Fitting a nanobody to the cation transport regulator ChaB

A methionine sits on a short loop between two helices of the cation transport regulator ChaB, from Oscillatoriaceae. Around it lies our site, a surface rich in alanine, serine and asparagine, and our binder is a nanobody. All structures and outcomes here are computed, so they are plausible but have not been checked by experiment.

Target sequence: MAVKLEDLSPEVREQLTDGSEQYFLAAFNSAYENGMDEESAMNVAWNSLGVNFEKGQDGKWHKKPEEPGIHYKAVTSGGN

Starting nanobody: QVQLQESGGGSVQPGGSLTLSCAASGYDLDTTPQGWFRQAPGKENEGVAAIRFSNWHGTYADSVKGRFTISRDNAKDTVYLRMNSLKPEDTAIYYCASFDYTAPQHPMLHYWGQGTQVTVSS

In silico complex, binder last:
Amino acid sequence: MAVKLEDLSPEVREQLTDGSEQYFLAAFNSAYENGMDEESAMNVAWNSLGVNFEKGQDGKWHKKPEEPGIHYKAVTSGGN
Amino acid sequence: QVQLQESGGGSVQPGGSLTLSCAASGYDLDTTPQGWFRQAPGKENEGVAAIRFSNWHGTYADSVKGRFTISRDNAKDTVYLRMNSLKPEDTAIYYCASFDYTAPQHPMLHYWGQGTQVTVSS
């Protein structure tokens, strides 16, 4: 019953670029499977993007520049 | 590792108010609490509220909309649930949760606290 990218509204989908759609969907589905309704799971999903992505002036989520301290912790989990 | 700790639960009369707090400890920056769930005896887990950090937009289960408010202290990794106009059906164990994903194929575990009991009885 996992939600797929095509199940999201066009307004949401157009903001998701540079691989952020996969992170968004993973977080959404995790929150939804744990009992949050759709709107609440959307809030969780948007929050998760802030870990590796930032919203640009074009209104789309782009990969963050790497930070030295965080890089040590992220190397094993994301393949970065 | 992350530990979430809920506080603020207790017993109140119908119509009363409570504010729950959830703080993360022993965590790095990416595991901030994001929302609240509850479980009443014999019922499935129910999402109560979640907050979007970019604009503090809260979303709520229909059963609590207009009565509960979720908020976050931006200077602290603490999320609050203000509960007003409490009803007996709000009686449950309330859990806060953090969902944090750094990669889709190797997501960080989501975390739950041990819960705090809220009892609303006349």

Numbering runs sequentially along each chain and follows no antibody scheme. Every edit is made to the nanobody, and each step is compared with the working design, the best so far.

What happens if we change alanine 50 to leucine? Ala50, in CDR2, rests against the target's Met36 and Ser40, and its backbone hydrogen-bonds to the target's Asn43.

Result: A large predicted loss. The variant finds no reliable pose, probably because a space suited to a methyl group cannot take leucine.

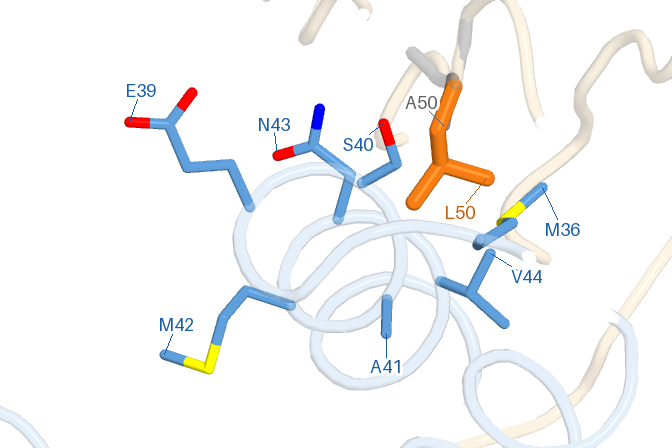
Alanine 50 (old side chain, gray) to leucine (new, orange), overlaid on the earlier pose near target Met36, Ser40 and Asn43 (blue). These views use one predicted model apiece and draw its polar contacts as dashes; the text follows the consensus of the predictions, so the two can differ.

What about aspartate 28 to tryptophan, glycine 58 to lysine and tyrosine 101 to threonine together? Asp28 in CDR1 has no lasting contact, and Gly58 in CDR2 grazes the target's Asn43. Tyr101 in CDR3 lies on the target's Ala26, Ala27 and Ser30, hydrogen-bonding to the serine.

Result: The combination ranks far worse, and its placement is uncertain. Taking the aromatic ring off the helix may matter, but no edit can be singled out.

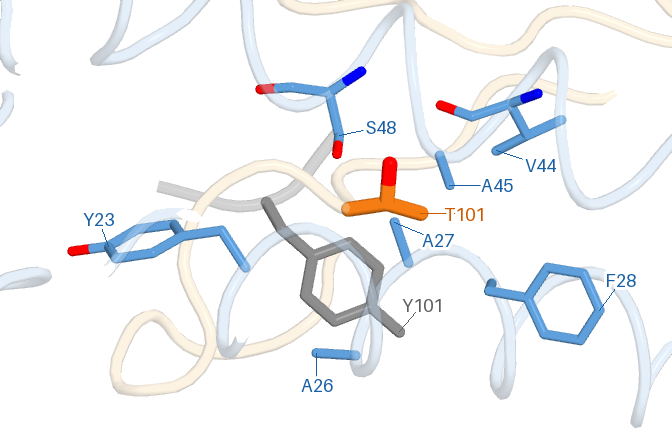
Tyrosine 101 to threonine, overlaid on the earlier pose near target Ala26 and Ala27.

How do glycine 58 to tyrosine, phenylalanine 99 to tryptophan and tyrosine 101 to phenylalanine fare? Gly58 and Tyr101 sit as just described, while Phe99 in CDR3 presses on the target's Ser30, Ala31 and Val44.

Result: The calculation strongly disfavors them and settles on no clear arrangement. Either the added bulk or the missing hydroxyl at 101 could contribute.

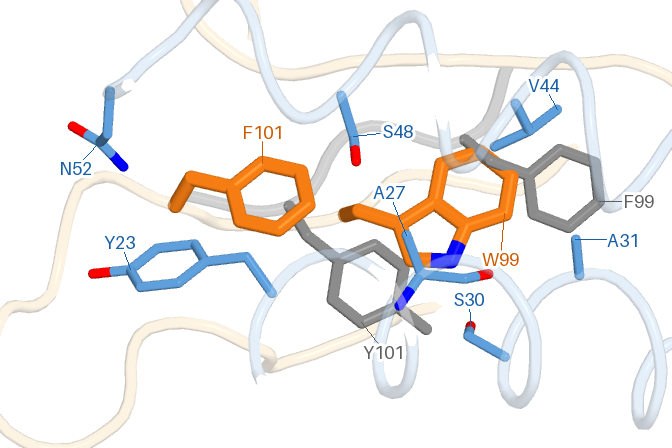
Tyrosine 101 to phenylalanine and phenylalanine 99 to tryptophan, with target Ala27, Ser30 and Val44.

What does threonine 59 to histidine do? Thr59 in CDR2 touches the target's Glu39 and Ser40 and hydrogen-bonds to its Ser40 and Asn43.

Result: The modelled interface deteriorates sharply, leaving no dependable pose. A ring probably cannot reproduce the close hydrogen bonds of threonine's hydroxyl.

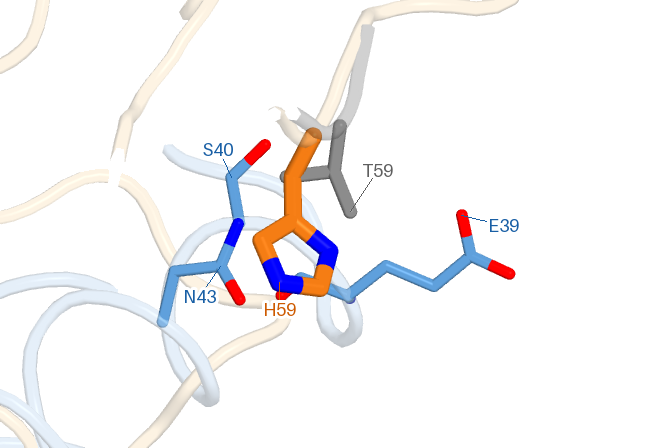
Threonine 59 to histidine, overlaid on the earlier pose near target Glu39, Ser40 and Asn43.

And proline 104 to arginine? Pro104 in CDR3 leans on the target's Gln22 and Tyr23.

Result: This ranks worse, with the nanobody's position in doubt. Proline restricts the backbone, so flexible arginine may let the loop lose its shape.

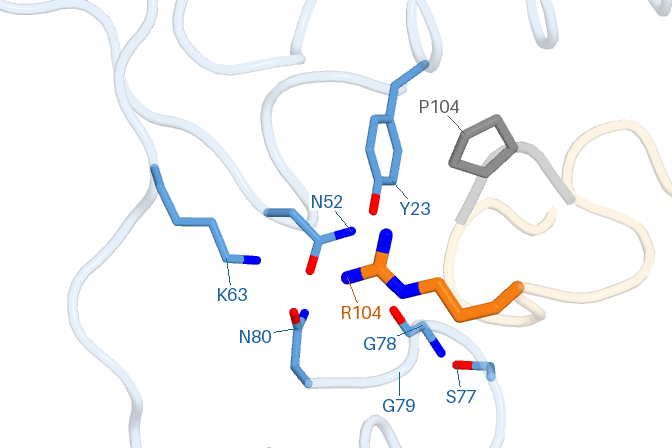
Proline 104 to arginine, overlaid on the earlier pose near target Tyr23, Asn52 and Asn80.

What follows from phenylalanine 99 to leucine? The Phe99 ring spans both target helices, meeting Ser30 and Ala31 on one and Val44 on the other.

Result: A large predicted gain, and this becomes the working design. The pose shifts, and Leu99 sits against the target's Val44 and Ser48. The nanobody's Tyr101 leaves target Ala26 and gains target Ser48 and Val51, while framework Asn45 hydrogen-bonds to the backbone of target Asn34. The nanobody's Pro104 parts from target Gln22. Leucine is smaller but still hydrophobic, and plausibly lets the two surfaces settle together more comfortably.

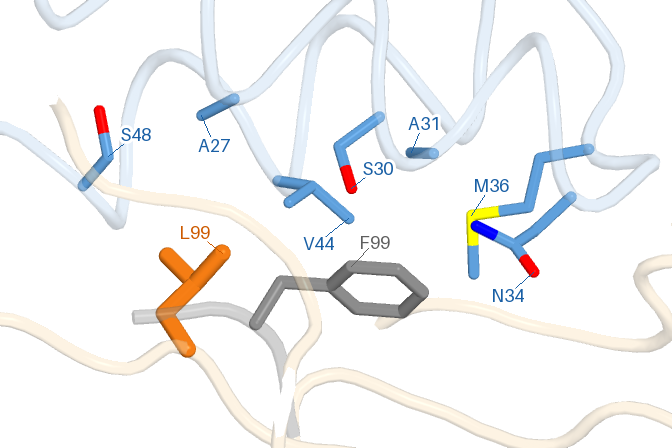
Phenylalanine 99 to leucine, with target Ser30, Ala31, Val44 and Ser48.

Where does proline 107 to glutamine take us? Pro107 in CDR3 contacts the target's Tyr23 and shares a main-chain hydrogen bond with the target's Ala27.

Result: It is predicted to weaken binding greatly. No convincing complex emerges, perhaps because proline both covers the tyrosine and braces the loop.

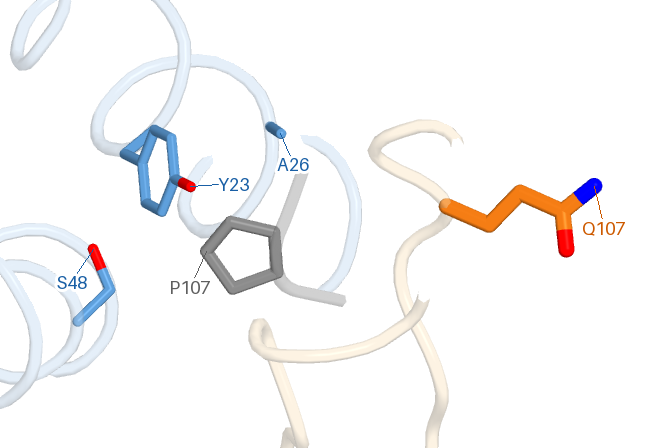
Proline 107 to glutamine, overlaid on the earlier pose near target Tyr23 and Ala26.

What should we expect from glycine 58 to glutamate? Gly58 still just brushes the target's Asn43.

Result: The variant ranks far worse and cannot be placed reliably. So faint a contact does not explain this. The backbone may need glycine here, or there may be no room for a side chain.

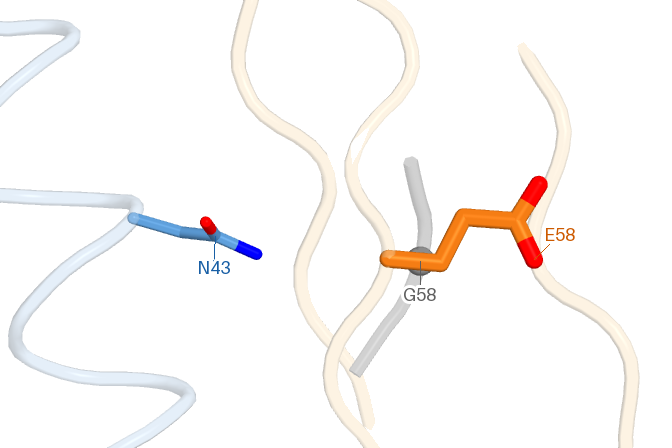
Glycine 58 to glutamate, overlaid on the earlier pose near target Asn43.

How about isoleucine 51 to valine? Ile51 in CDR2 hydrogen-bonds through its backbone to the target's Asn47.

Result: A large predicted loss, without a trustworthy pose. Valine offers the same backbone, so the contact gives no explanation. Isoleucine's exact shape may support CDR2 from within.

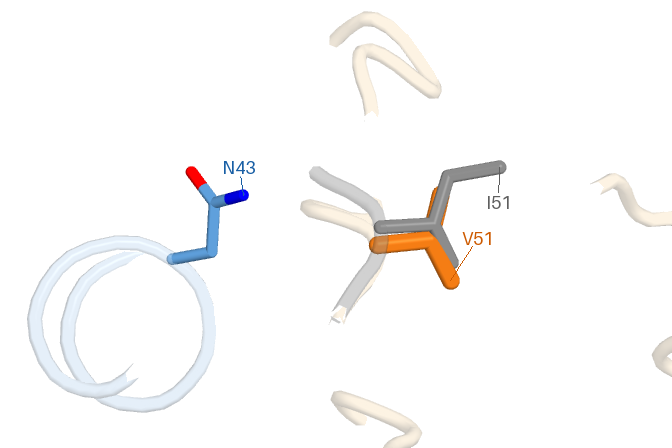
Isoleucine 51 to valine, overlaid on the earlier pose near target Asn43.

With Leu99 in place, what does threonine 59 to histidine do? Thr59 retains its contacts with the target's Glu39, Ser40 and Asn43.

Result: It is again strongly disfavored by the calculation, and the pose is unresolved. Threonine's hydrogen bonds appear to matter in the shifted arrangement too.

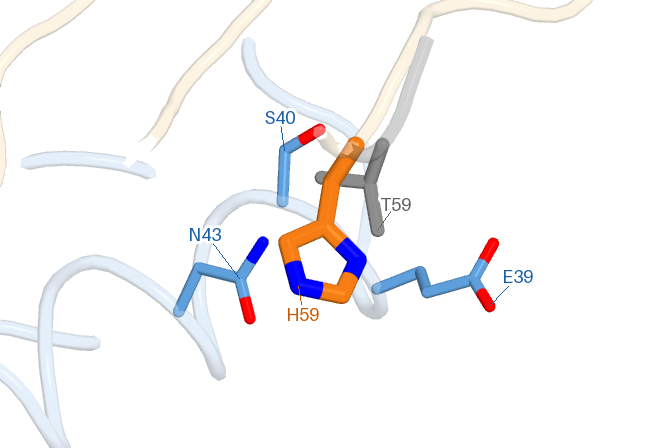
Threonine 59 to histidine, overlaid on the earlier pose beside target Glu39, Ser40 and Asn43.

What if we combine isoleucine 51 to phenylalanine, threonine 59 to serine and leucine 109 to isoleucine? Ile51 bonds to target Asn47, and Thr59 to target Ser40 and Asn43. Leu109 in CDR3 nestles against target Ala31 and Asn34, with a backbone hydrogen bond to target Ser30.

Result: The set ranks far worse and yields no clear complex. Serine keeps a hydroxyl and isoleucine keeps leucine's size, but all three edits alter shape, and their effects cannot be separated.

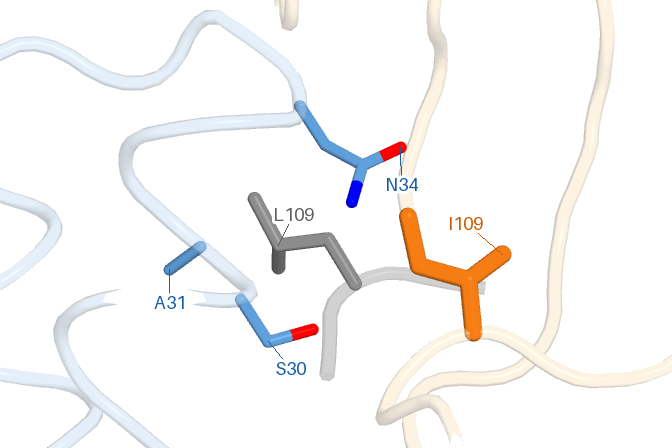
Leucine 109 to isoleucine, with target Ser30, Ala31 and Asn34.

How does threonine 59 to arginine fare? Besides its hydrogen bonds, Thr59 touches the target's negatively charged Glu39.

Result: Binding is predicted to weaken greatly, and no secure pose remains. Any charge attraction seems unable to replace threonine's compact fit.

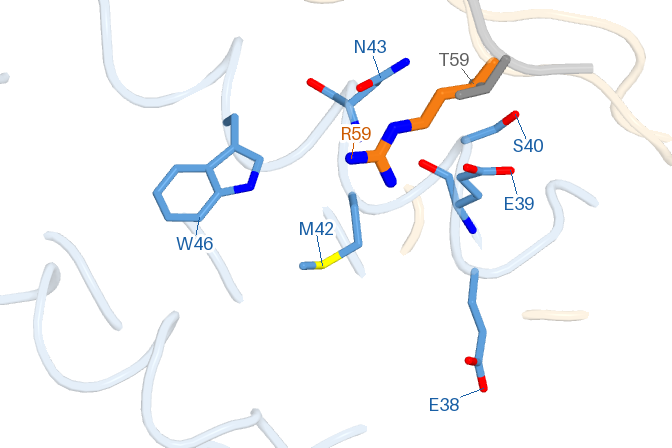
Threonine 59 to arginine, overlaid on the earlier pose near target Glu39, Ser40 and Asn43.

What comes of alanine 50 to glutamate? In the working design, Ala50 lies against the target's Met36 and Ser40.

Result: A large predicted loss, with the placement unsettled. Like leucine, glutamate is probably too big, and it may also bury a charge.

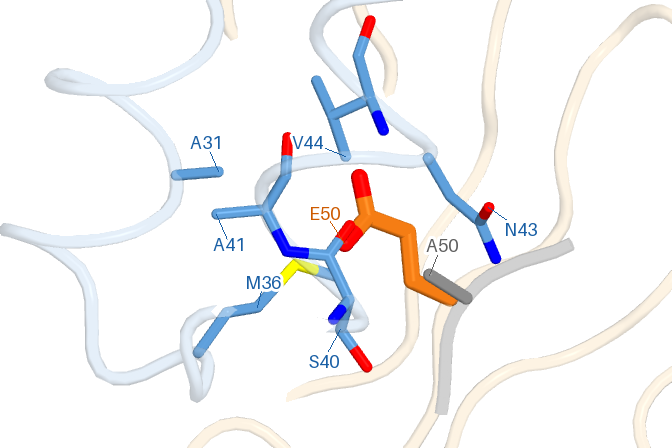
Alanine 50 to glutamate, overlaid on the earlier pose near target Met36, Ser40 and Val44.

What about leucine 109 to phenylalanine? Leu109 meets the target's Ala31 and Asn34, and its backbone bonds to the target's Ser30.

Result: The modelled interface deteriorates greatly. Phe109 keeps the backbone bond and contacts target Ser30, Ala31 and Val44. Some contacts appear elsewhere, but the nanobody's Asp30 loses target Val51, its Gln34 loses target Val44 and Asn47, and its Asp62 nears the like charge of target Asp37. The ring seems to fit at the expense of CDR1.

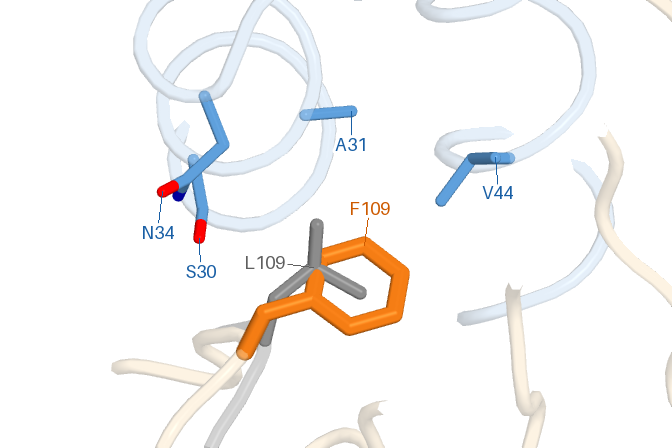
Leucine 109 to phenylalanine, with target Ser30, Ala31, Asn34 and Val44.

What happens with phenylalanine 53 to tyrosine, histidine 57 to lysine and alanine 103 to isoleucine? In CDR2, Phe53 rests on the target's Asn47 and bonds to it through the backbone, while His57 skims the target's Asn43. Ala103 in CDR3 has no regular partner on the target.

Result: The trio ranks better and is carried into the working design. Tyr53 keeps the same hold on target Asn47, and neither Lys57 nor Ile103 touches the target consistently. The gains lie elsewhere in CDR3: Gln105 meets target Gln22 and forms a backbone hydrogen bond to target Tyr23, and Pro107 reaches target Ala26. The benefit may be indirect, and no single edit can claim it.

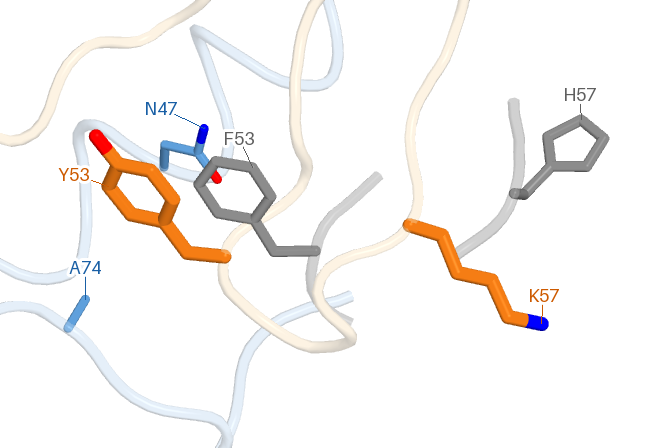
Phenylalanine 53 to tyrosine and histidine 57 to lysine, with target Asn47 and Ala74.

How do aspartate 30 to phenylalanine, arginine 52 to tyrosine and methionine 108 to glutamine fare? Asp30 in CDR1 touches target Val51. Arg52 in CDR2 lies along target Asn43 and Trp46, hydrogen-bonding to the asparagine. Met108 in CDR3 grazes target Ser30.

Result: They are strongly disfavored by the calculation. The pose moves, with Phe30 making no lasting contact, Tyr52 meeting target Asn43, Val44 and Asn47, and Gln108 brushing target Ala26 and Ser30. Despite new contacts at target Ser48, the nanobody's Gln34 loses target Val44 and Asn47, and its Ala50 loses target Met36. That exchange may be the cost, though the responsible edit is unknown.

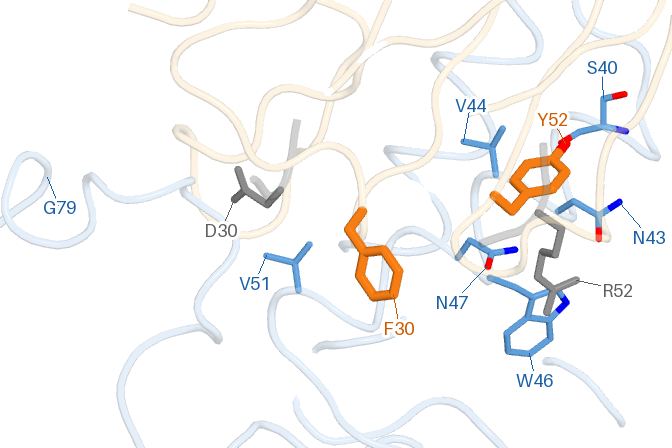
Arginine 52 to tyrosine and aspartate 30 to phenylalanine, with target Asn43, Trp46, Asn47 and Val51.

What does leucine 109 to tyrosine bring? Leu109 still engages the target's Ser30, Ala31 and Asn34.

Result: A large predicted loss, and no reliable pose. As with phenylalanine, a broad ring probably fits poorly against this helix.

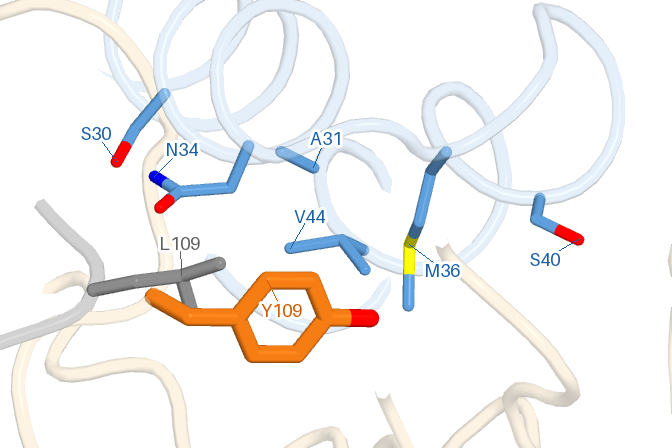
Leucine 109 to tyrosine, overlaid on the earlier pose near target Ser30, Ala31 and Asn34.

And leucine 109 to histidine? This puts a smaller, polar ring where leucine meets the target's Ala31 and Asn34.

Result: It ranks far worse, with its position undetermined. The spot appears to prefer leucine's particular nonpolar shape.

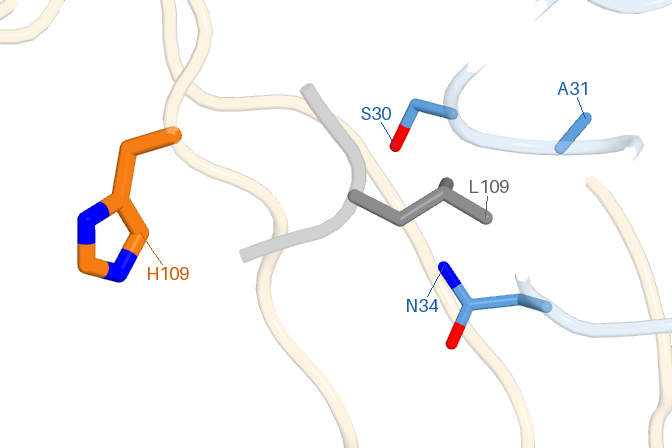
Leucine 109 to histidine, overlaid on the earlier pose beside target Ser30, Ala31 and Asn34.

The best design overall carries phenylalanine 99 to leucine, phenylalanine 53 to tyrosine, histidine 57 to lysine and alanine 103 to isoleucine. It ranks far better than the start, and its interface is predicted with confidence.

Final nanobody: QVQLQESGGGSVQPGGSLTLSCAASGYDLDTTPQGWFRQAPGKENEGVAAIRYSNWKGTYADSVKGRFTISRDNAKDTVYLRMNSLKPEDTAIYYCASLDYTIPQHPMLHYWGQGTQVTVSS

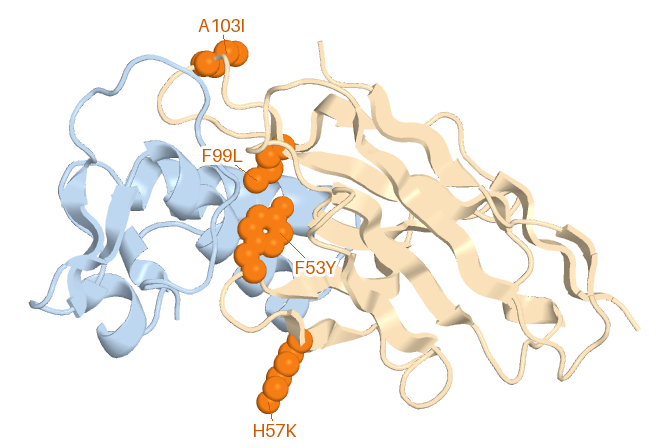
The final complex, with the target pale blue, the nanobody pale orange and the changed side chains as orange spheres.

So what does this target want from a binder? The predictions favor moderately sized aliphatic side chains against its helices: Leu99 on target Ala27, Val44 and Ser48, and Leu109 on target Ala31 and Asn34. In CDR2 they favor tiny Ala50 beside target Met36, and compact, hydroxyl-bearing Thr59 bonded to target Ser40 and Asn43. They also favor keeping Ile51, Gly58, Pro104 and Pro107, possibly for loop shape, while Tyr53, Lys57 and Ile103 are supported only as a group.

Other nanobody residues complete the modelled interface, though none is edited alone. Arg52 lies on target Asn43 and Trp46, Gln34 on target Val44 and Asn47, and Tyr101 on target Ser48 and Val51, while framework Phe37, Asn45, Gly47 and Trp112 hold the target from Asn34 to Met36.

The predictions advise against larger side chains at 50, histidine or arginine at 59, glutamate at 58, replacing either CDR3 proline, and aromatic rings at 99 or 109. On this surface of small residues, they favor close fit over added bulk.